User: The target is the plasmid-derived single-stranded DNA-binding protein from Dyadobacter.
Target: MQNLTIIGNLGDDAKQVDLKDWKPFLAFSVACTRKNKAGESLTQWYNCRTSNLALLEHLTKGKKLHISGRPDFSTFTDKDGEAKVSVNISVDRIDLI
Starting nanobody, numbered straight along the chain: QVQLQESGGGLVQPGGSLRLSCTASESNLSNIYVGWYRQISGKERELVARIEDSDSSTDYSDSVKGRFTITRDNTKNTVYLQMNSLKRGDTAVYYCNALLWVGRNLQDIWGQGTQVTVSS

Predicted starting complex, target first:
């Protein structure tokens, strides 16, 4: 079992994803920001999804969330050719703070 | 710029078998789901088989249950469709489809399709 718990802020309003042959869900991104010793801000983004469609009206840009769920890690190449890691969460619990 | 490439299509006699492969152009992708669709000439695309990432569950259309098997090889970034006991009605273009995260964007990606023809 793997579980990841984060506290962060919604980057944009959550979107409902409706596909013909698939159960609908909400998709959103959460930012967690910290500072290093040099005072520079470091932001980690988390891609989140939840099957709880009732949250759509509440998951609005800037909301502070406490999230736990099952993590998955993927890679991609950004526009500058740099390899990046994507952290994806299938959400089990969301608390609005 | 993630691309899906199908292979394994071709001409086969009724009762024969084929295995389709779908390979993604990048590795370590986080699929929400991956599946196979087909388009029979003159009809809309229809779901054939799918795998959901969350629990690895599989589902099949009624017309292929017991004859087709979808499997995933994460080490090769490839999804397979094993098609057994093929019938003339299985003649179609078969498409691989995935819903996945690329960076912070959720993308719905389709392959170009591979022709399967069941004929004597």
């Amino acid at each position: 079992m793997q579980n990841l718990t984060i506290i962060g802020n919604l980057g944009d309003d959550a979107k409902q994803v409706d596909l013909k042959d698939w159960k609908p869900f909400l998709a959103f991104s959460v930012a967690c920001t910290r500072k290093n010793k040099a005072g520079e801000s470091l932001t980690q983004w988390y891609n989140c999804r939840t099957s709880n469609l009732a949250l759509l009206e509440h998951l609005t840009k800037g909301k502070k969330l406490h999230i736990s769920g099952r993590p998955d890690f993927s890679t991609f190449t950004d526009k500058d050719g740099e390899a990046k890691v994507s952290v994806n969460i299938s959400v089990d619990r969301i608390d609005l703070i | 710029q993630v691309q899906l490439q199908e292979s394994g299509g071709g001409l086969v006699q009724p009762g024969g078998s084929l295995r389709l492969s779908c390979t993604a152009s990048e590795s370590n992708l986080s699929n929400i789901y991956v599946g196979w669709y087909r388009q029979i000439s003159g009809k809309e695309r229809e779901l054939v088989a799918r795998i959901e990432d969350s629990d690895s569950s599989t589902d099949y259309s009624d017309s292929v249950k017991g004859r087709f098997t979808i499997t995933r090889d994460n080490t090769k970034n490839t999804v397979y469709l094993q098609m057994n006991s093929l019938k003339r009605g299985d003649t179609a273009v078969y498409y691989c489809n995935a819903l996945l995260w690329v960076g912070r964007n959720l993308q719905d990606i389709w392959g170009q399709g591979t022709q399967v023809t069941v004929s004597s």
The structures and binding effects discussed here are all computed estimates, and only experiments could confirm them.
The first mutant combines N28I and Y33D in CDR1 with V102T in CDR3. How does it compare with the parent, the starting design?

Model: This mutant is expected to hurt binding badly, so the parent stays. In the parent, N28 pairs backbone to backbone with the target's T75, and Y33 lies against the target's W22. I28 has no steady contact, while D33 trades W22 for a salt bridge with the target's R49. T102 does rest on the target's F76, but S30 loses its hydrogen bonds to the target's D72 and N88. The new charge pair probably doesn't repay those losses, though three replacements made together can't be judged separately.

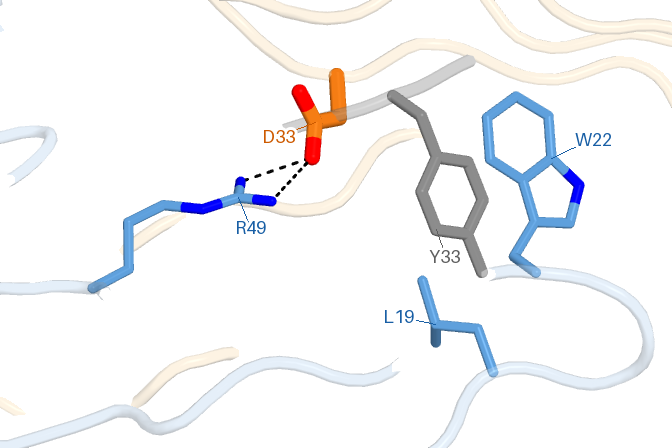
Y33D, with the old side chain in gray, the new one in orange and target residues L19, W22 and R49 in blue. These views use one predicted model apiece and draw its polar contacts as dashes; the discussion ignores those that don't recur across predictions.

User: From the same parent, what about S27Y in CDR1, R50Y in CDR2 and W101L in CDR3?

Model: It is expected to hurt, and by a wide margin; the parent is unchanged. The model can't place this mutant reliably, so its new contacts can't be read. What was at stake is clearer: S27's backbone hydrogen bond to T75, R50's side-chain hydrogen bond to the backbone of the target's D21 and its packing on W22, and W101's packing on the target's N47 and N88. Leucine is smaller than tryptophan and not aromatic, which may matter, but the blame can't be divided.

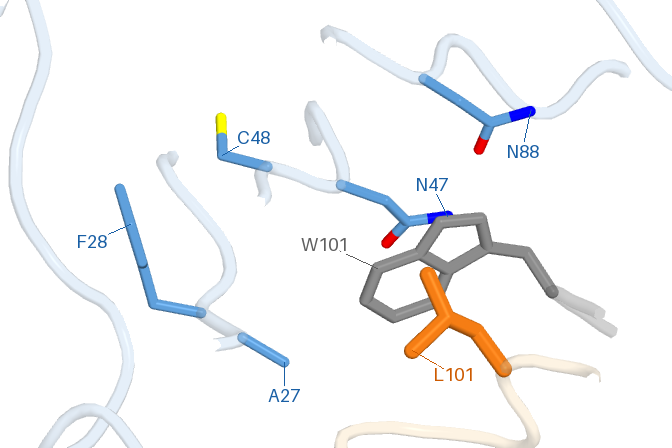
W101L, laid onto the earlier design's pose, near target residues A27, F28, N47, C48 and N88.

User: Now a single replacement in CDR3: G103I. What does it do?

Model: G103I is expected to hurt, so the parent holds. The backbone of G103 hydrogen-bonds to both N47 and S86 of the target. I103 keeps the N47 bond and gains packing on F76, but the S86 bond is gone. A likely reason is that the bulkier side chain disturbs how closely the loop's backbone can sit here.

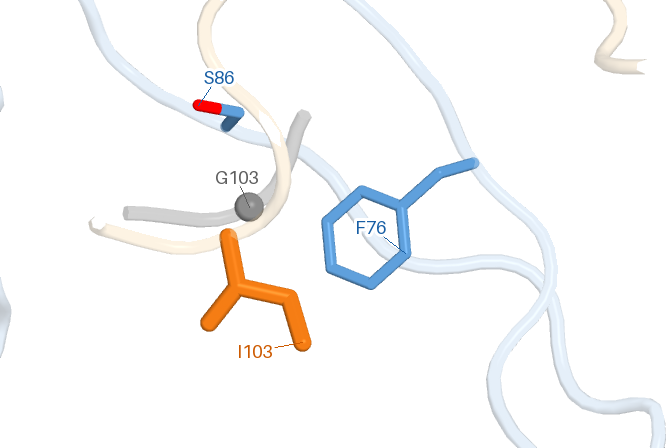
G103I beside target residues F76 and S86.

User: Next is N28G with Y33F and W101V, again on the starting design. Better or worse?

Model: Much worse: this mutant is expected to hurt strongly, and the parent remains. The contacts don't account for the size of the drop. G28 still pairs with T75, F33 touches W22 and adds the target's L19 and F25, and V101 still reaches N47 and N88. The only listed loss is L106's packing on the target's V17. Valine offers far less surface than tryptophan, which may weaken that spot, but the mutant doesn't isolate it.

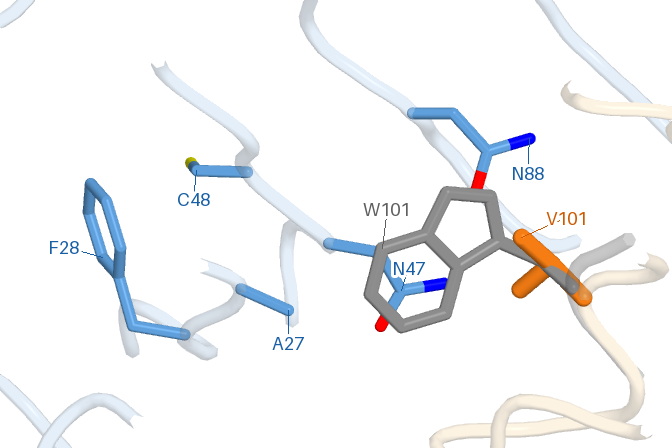
W101V near target residues A27, F28, N47, C48 and N88.

User: What if the parent takes E26Y and N28S in CDR1, plus R50P in CDR2?

Model: That combination is expected to help, and it becomes the new parent. E26 hardly met the target; Y26 pairs backbone to backbone with the target's T77 and packs on it. S28 keeps the backbone pairing with T75 and adds a side-chain hydrogen bond to that residue's backbone. P50 still covers W22, though it gives up R50's bond to D21. Nearby, S27 gains contact with F76 and D53 forms a salt bridge with R49. The fuller contact along T75 to T77 may be the reason, but the three replacements share the credit.

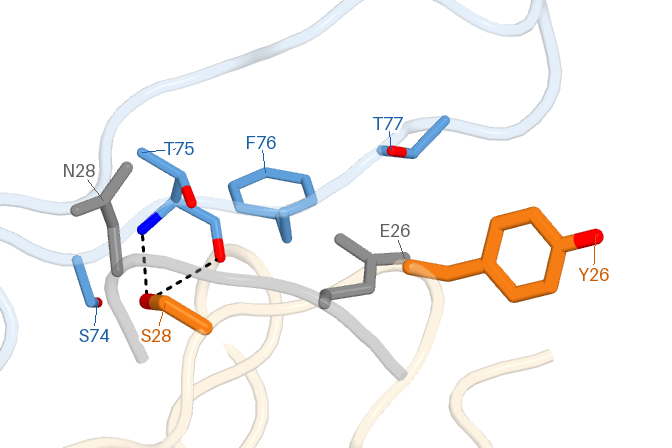
E26Y and N28S along target residues S74, T75, F76 and T77.

User: On this new parent, how does R104H in CDR3 fare?

Model: R104H is expected to hurt badly, so it isn't carried forward. The position itself looks well kept: H104 still packs on the target's W45, as R104 does, and its backbone gains a hydrogen bond to the target's S29. The losses lie elsewhere. Y37 and L47, both framework residues, let go of D21, and L106 leaves V17. Those distant losses may explain the drop better than anything at 104.

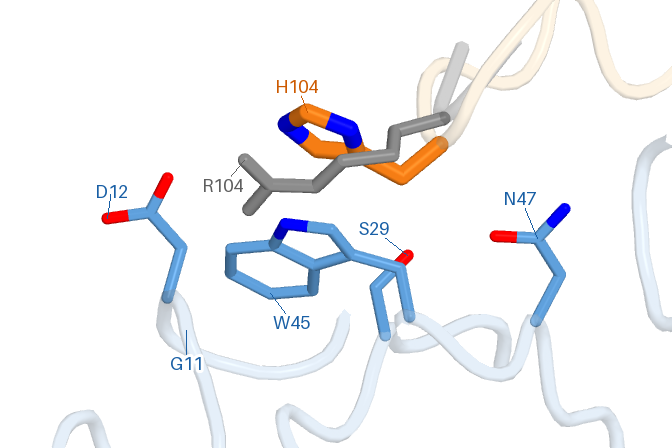
R104H near target residues G11, D12, S29, W45 and N47.

User: And L99I, also in CDR3?

Model: L99I is expected to help, and since it is the only replacement, the gain is its own. It becomes the parent. L99 packs on L19 and F25; I99 keeps only L19. Around it, Y37 swaps its hydrogen bond to D21 for one to the backbone of the target's K20 and packs there, and R45's backbone also bonds to K20, while E44 loses its salt bridge with that lysine. Leucine and isoleucine are equally greasy and differ in shape, so the benefit may come from this resettling around K20.

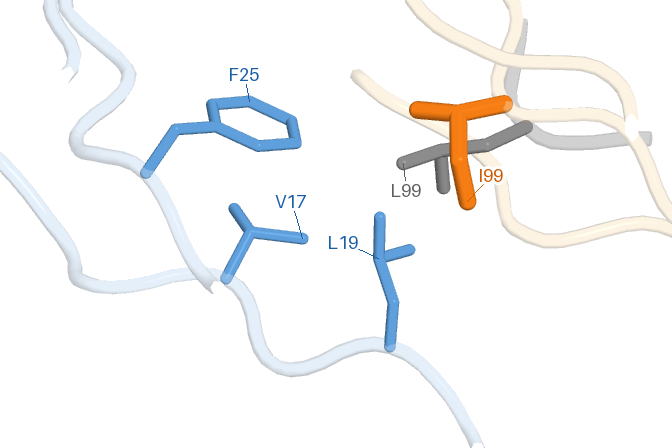
L99I near target residues V17, L19 and F25.

User: Now Y33N alone, in CDR1. What happens?

Model: Y33N is expected to hurt, leaving the parent in place. Y33 packs on L19 and W22, whereas N33 reaches only W22. The binder also shifts: Y26 pairs with T75 instead of T77, and S27 loses its contacts with T75 and F76, though Y37 regains D21. Asparagine is smaller and more polar, so it probably covers this greasy patch less well.

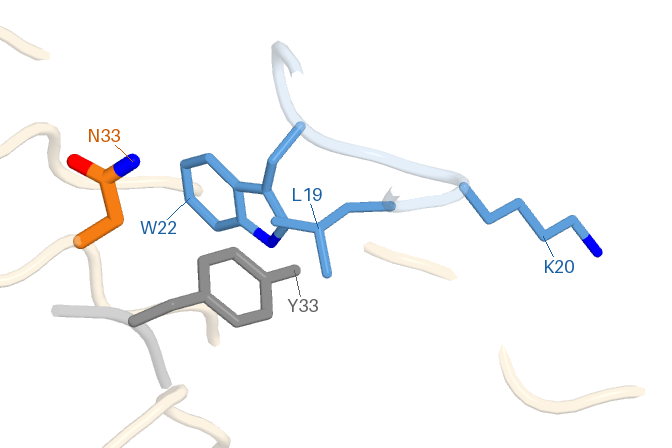
Y33N near target residues L19, K20 and W22.

User: And Y33F at the same position?

Model: Y33F is expected to make next to no difference, so the parent stays. F33 packs on L19 and W22 just as Y33 does. The two side chains differ only by a hydroxyl, which seems to add little here; the aromatic ring appears to do the work.

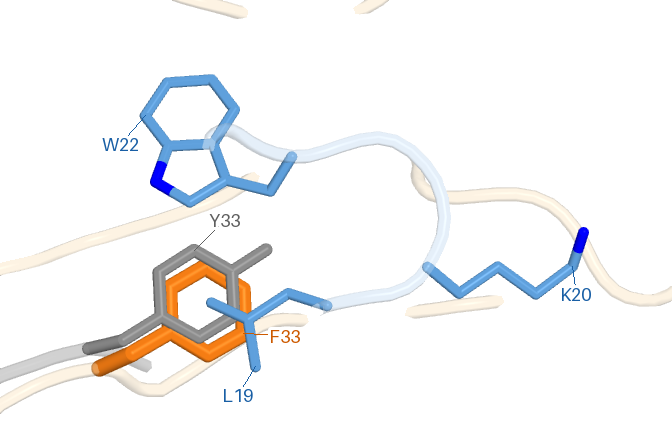
Y33F near target residues L19, K20 and W22.

User: Take the parent with Y26R, S28R and P50G. Does that help or hurt?

Model: It is expected to hurt severely, and the parent is kept. R26 and R28 only graze the strand where Y26 paired with T77 and S28 with T75, and G50 hardly meets W22, which P50 covered. S27 and N31 lose contacts as well. E52 gains a salt bridge with the target's K23, evidently not enough. Two long, charged side chains may suit this edge poorly, but glycine's loss of surface at 50 is mixed in.

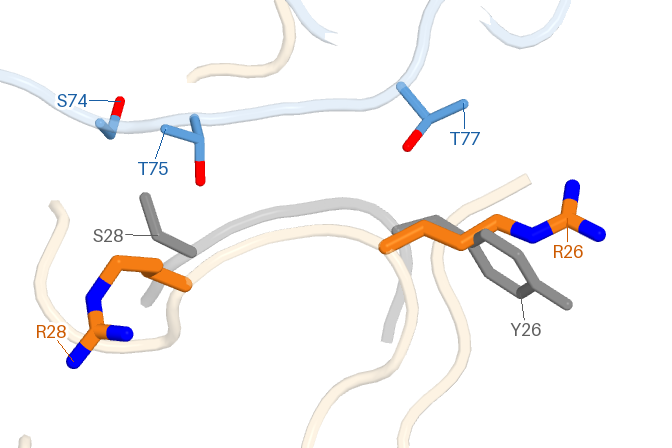
Y26R and S28R near target residues S74, T75 and T77.

User: How about Y33F again, this time with V102A and L106R in CDR3?

Model: This mutant is expected to hurt greatly, so nothing changes. The model finds no dependable placement for it, leaving only the parent's contacts to reason from. There, V102 packs on F76, and L106 on V17 and F25. Y33F alone was neutral, so suspicion falls on the other two. A positive charge at 106, facing greasy residues, is the likelier problem, though V102A isn't ruled out.

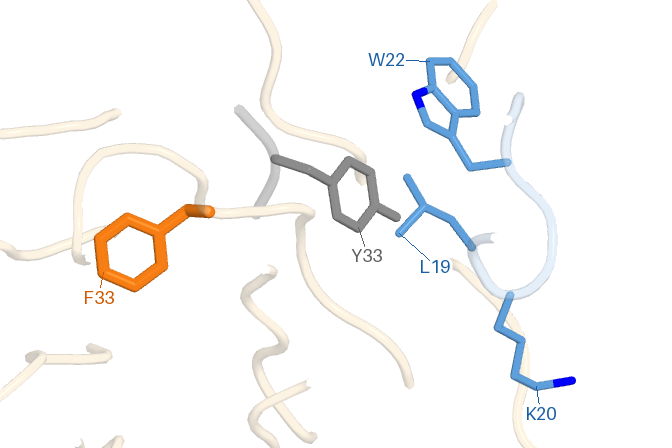
Y33F, laid onto the earlier design's pose, near target residues L19, K20 and W22.

User: Then Y26F and S28L in CDR1, with G103R in CDR3?

Model: Again a large drop: the mutant is expected to hurt, and the parent survives. F26 and L28 have no steady contact, so the pairing with T77 and T75 disappears, and S27 lets go of T75 and F76. R103 keeps the backbone bonds to N47 and S86 and packs on F76. The visible damage is therefore in CDR1, where S28 has lost its polar side chain, but the replacements weren't separated.

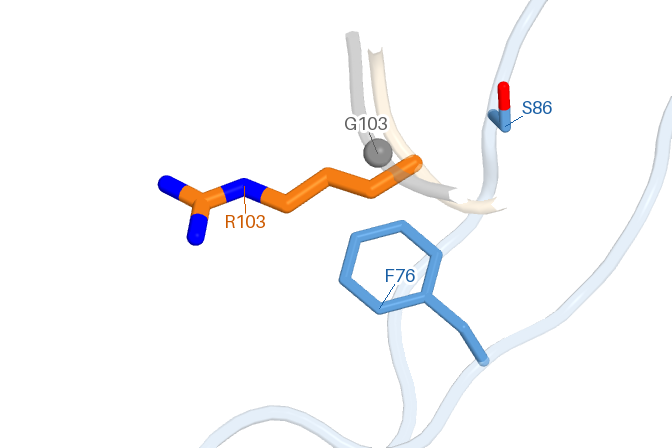
G103R near target residues F76 and S86.

User: What does Y33R do together with P50R and W101F?

Model: Together they are expected to hurt badly, so the parent stands. New contacts are plentiful: R33 packs on W22 and F25 and bonds to the backbone of K23, and R50 bonds to the backbone of D21. But the binder shifts, Y26 moves from T77 to T75, and S27 loses T75 and F76. F101 still touches N47 and N88 but not the target's A27, perhaps because phenylalanine is smaller than tryptophan. No single replacement can be blamed.

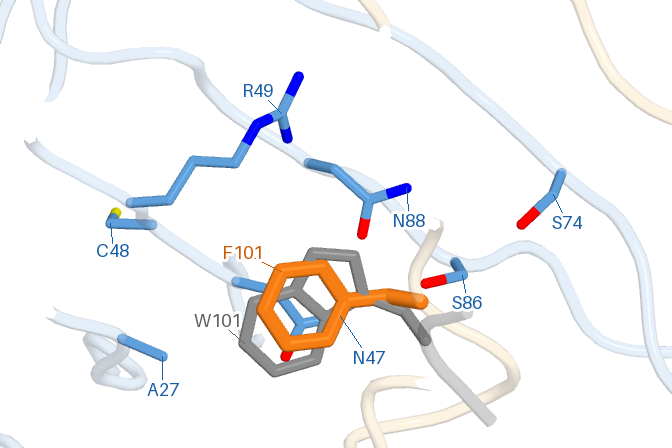
W101F near target residues A27, N47, C48, R49, S74, S86 and N88.

User: And Y33M with P50V, plus D108E at the far end of CDR3?

Model: This one is expected to hurt, though less drastically, and it is set aside. M33 still packs on L19 and W22, V50 still packs on W22, and residue 108 has no steady contact either way. The changes are around them: N31 stops packing on D72, Y37 on K20, and L47's backbone loses D21. D53 now sits near D72, and two negative charges so close may count against it.

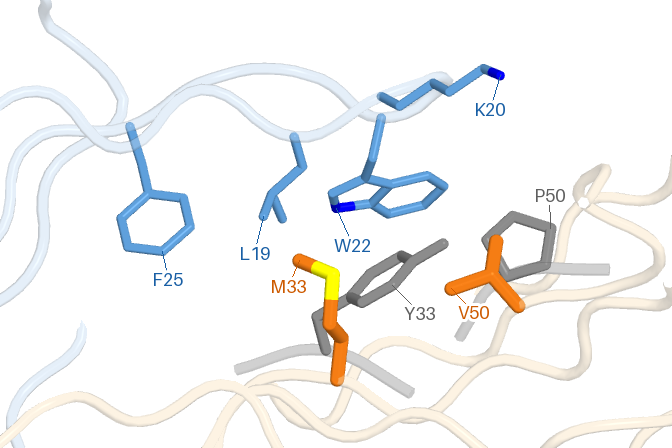
Y33M and P50V near target residues L19, K20, W22 and F25.

User: Next, I32Y and Y33N in CDR1 with E52R in CDR2?

Model: This mutant is expected to help and becomes the parent. I32 packed on F25 and R49; Y32 packs on R49 and D72 and hydrogen-bonds to D72. N33 keeps W22 but not L19, and R52 gives up E52's bond to W22. The binder shifts much as it did with Y33N alone, yet W101 now reaches R49 and Y37 bonds to D21. Since Y33N alone hurt, the gain probably comes from its partners, perhaps Y32's polar, aromatic contact, but I32Y and E52R weren't tested apart.

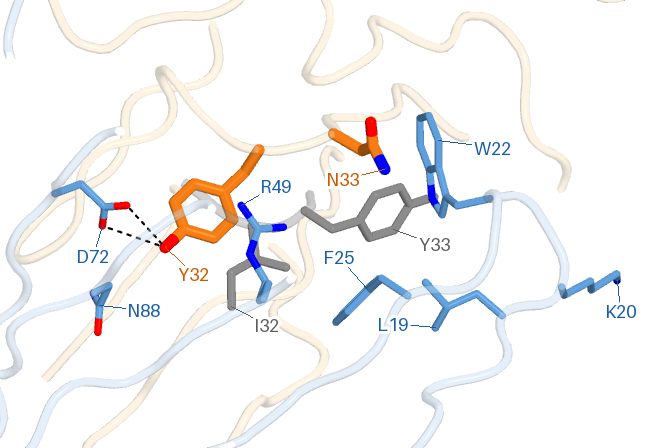
I32Y and Y33N near target residues L19, K20, W22, F25, R49, D72 and N88.

User: On that parent, what about S30M, S56D and R104Y?

Model: Expect almost no change, so the parent is retained. S30 and S56 have no steady contact, and their replacements add little. Y104 leaves W45 and packs on F76 instead. One aromatic contact may simply stand in for the other, though small opposing effects could also cancel.

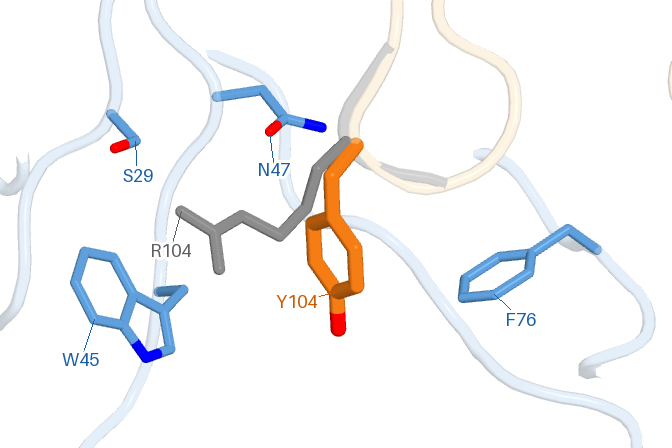
R104Y near target residues S29, W45, N47 and F76.

User: And S27N, Y32R and G35A, all in CDR1?

Model: They are expected to hurt badly, and the parent remains. R32 forms a salt bridge with D72 but loses Y32's packing on R49, where two positive charges would repel. N31 and W101 also lose R49. N27 gains a bond to the backbone of T75 and A35 touches W22, so some contacts improve; the share of each replacement is unknown.

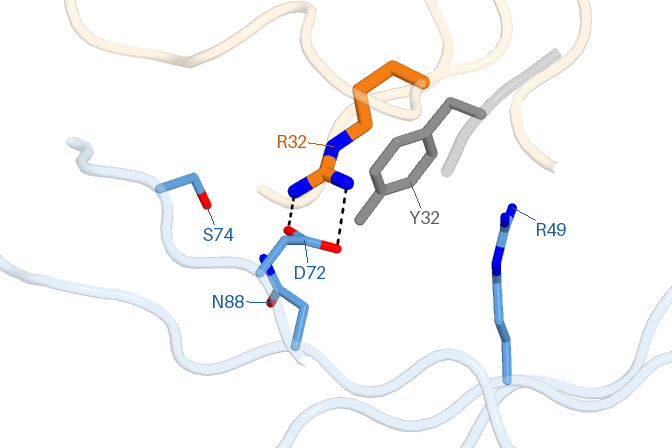
Y32R near target residues R49, D72, S74 and N88.

User: Lastly, Y32T with D53S and R104E?

Model: This is expected to hurt by a large margin, so the parent stands. T32 has no steady contact where Y32 met R49 and D72. S53 bonds to R49, and E104 still packs on W45, but the whole binder settles differently. Losing the aromatic ring at 32 may contribute, alongside the other two replacements.

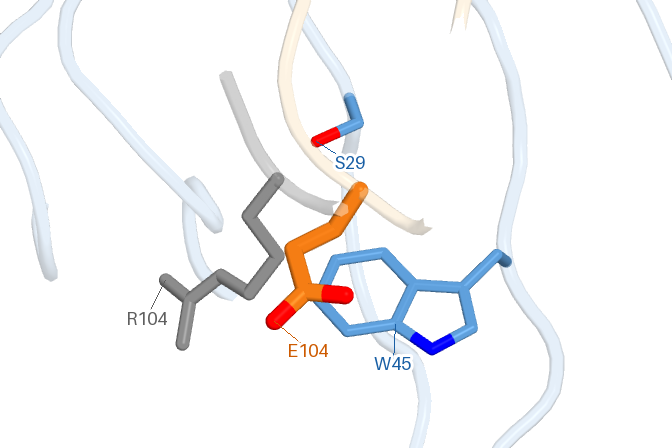
R104E, with the old binder laid onto the new pose, near target residues S29 and W45.

User: Which design comes out ahead, and what does this target want from a binder?

Model: The mutant that added I32Y, Y33N and E52R is the overall best, expected to bind far better than the starting design.
Final design: QVQLQESGGGLVQPGGSLRLSCTASYSSLSNYNVGWYRQISGKERELVAPIRDSDSSTDYSDSVKGRFTITRDNTKNTVYLQMNSLKRGDTAVYYCNAILWVGRNLQDIWGQGTQVTVSS

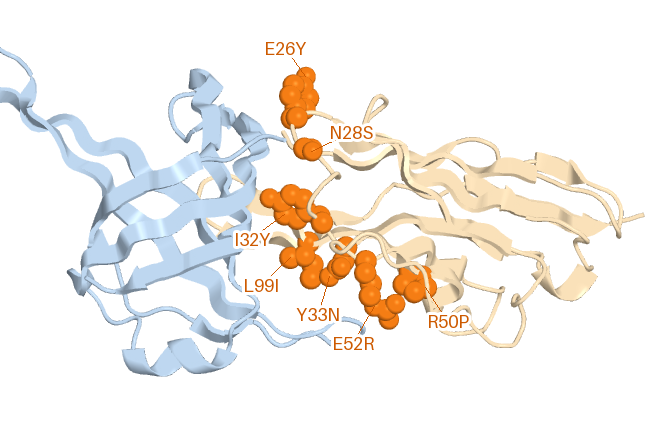
The whole final complex, with the target in pale blue, the binder in pale orange and the side chains that differ from the start as orange spheres.

The predictions favor these choices on the binder:

In CDR1, Y26 and S28 suit the strand around T75 to T77; mutants with arginine or a purely greasy side chain at 28 did badly, always in company. Y32 offers a ring and a polar group to R49 and D72. At 33, tyrosine and phenylalanine were interchangeable in an earlier parent, and asparagine paid off only alongside I32Y and E52R.

In CDR2, compact P50 covers W22; glycine, valine and arginine there all came in losing combinations.

In CDR3, I99 against L19 is the clearest gain, tested alone. W101 should stay large and aromatic, since every mutant with a smaller side chain there fell, though never by that change alone. G103 is best left small: isoleucine hurt by itself. At 104, keep arginine and avoid histidine; tyrosine was tolerated in one combination. L106 should stay greasy against F25, with arginine a likely but unisolated mistake.

Above all, a new salt bridge or hydrogen bond is no guarantee: several mutants gained one and still fell.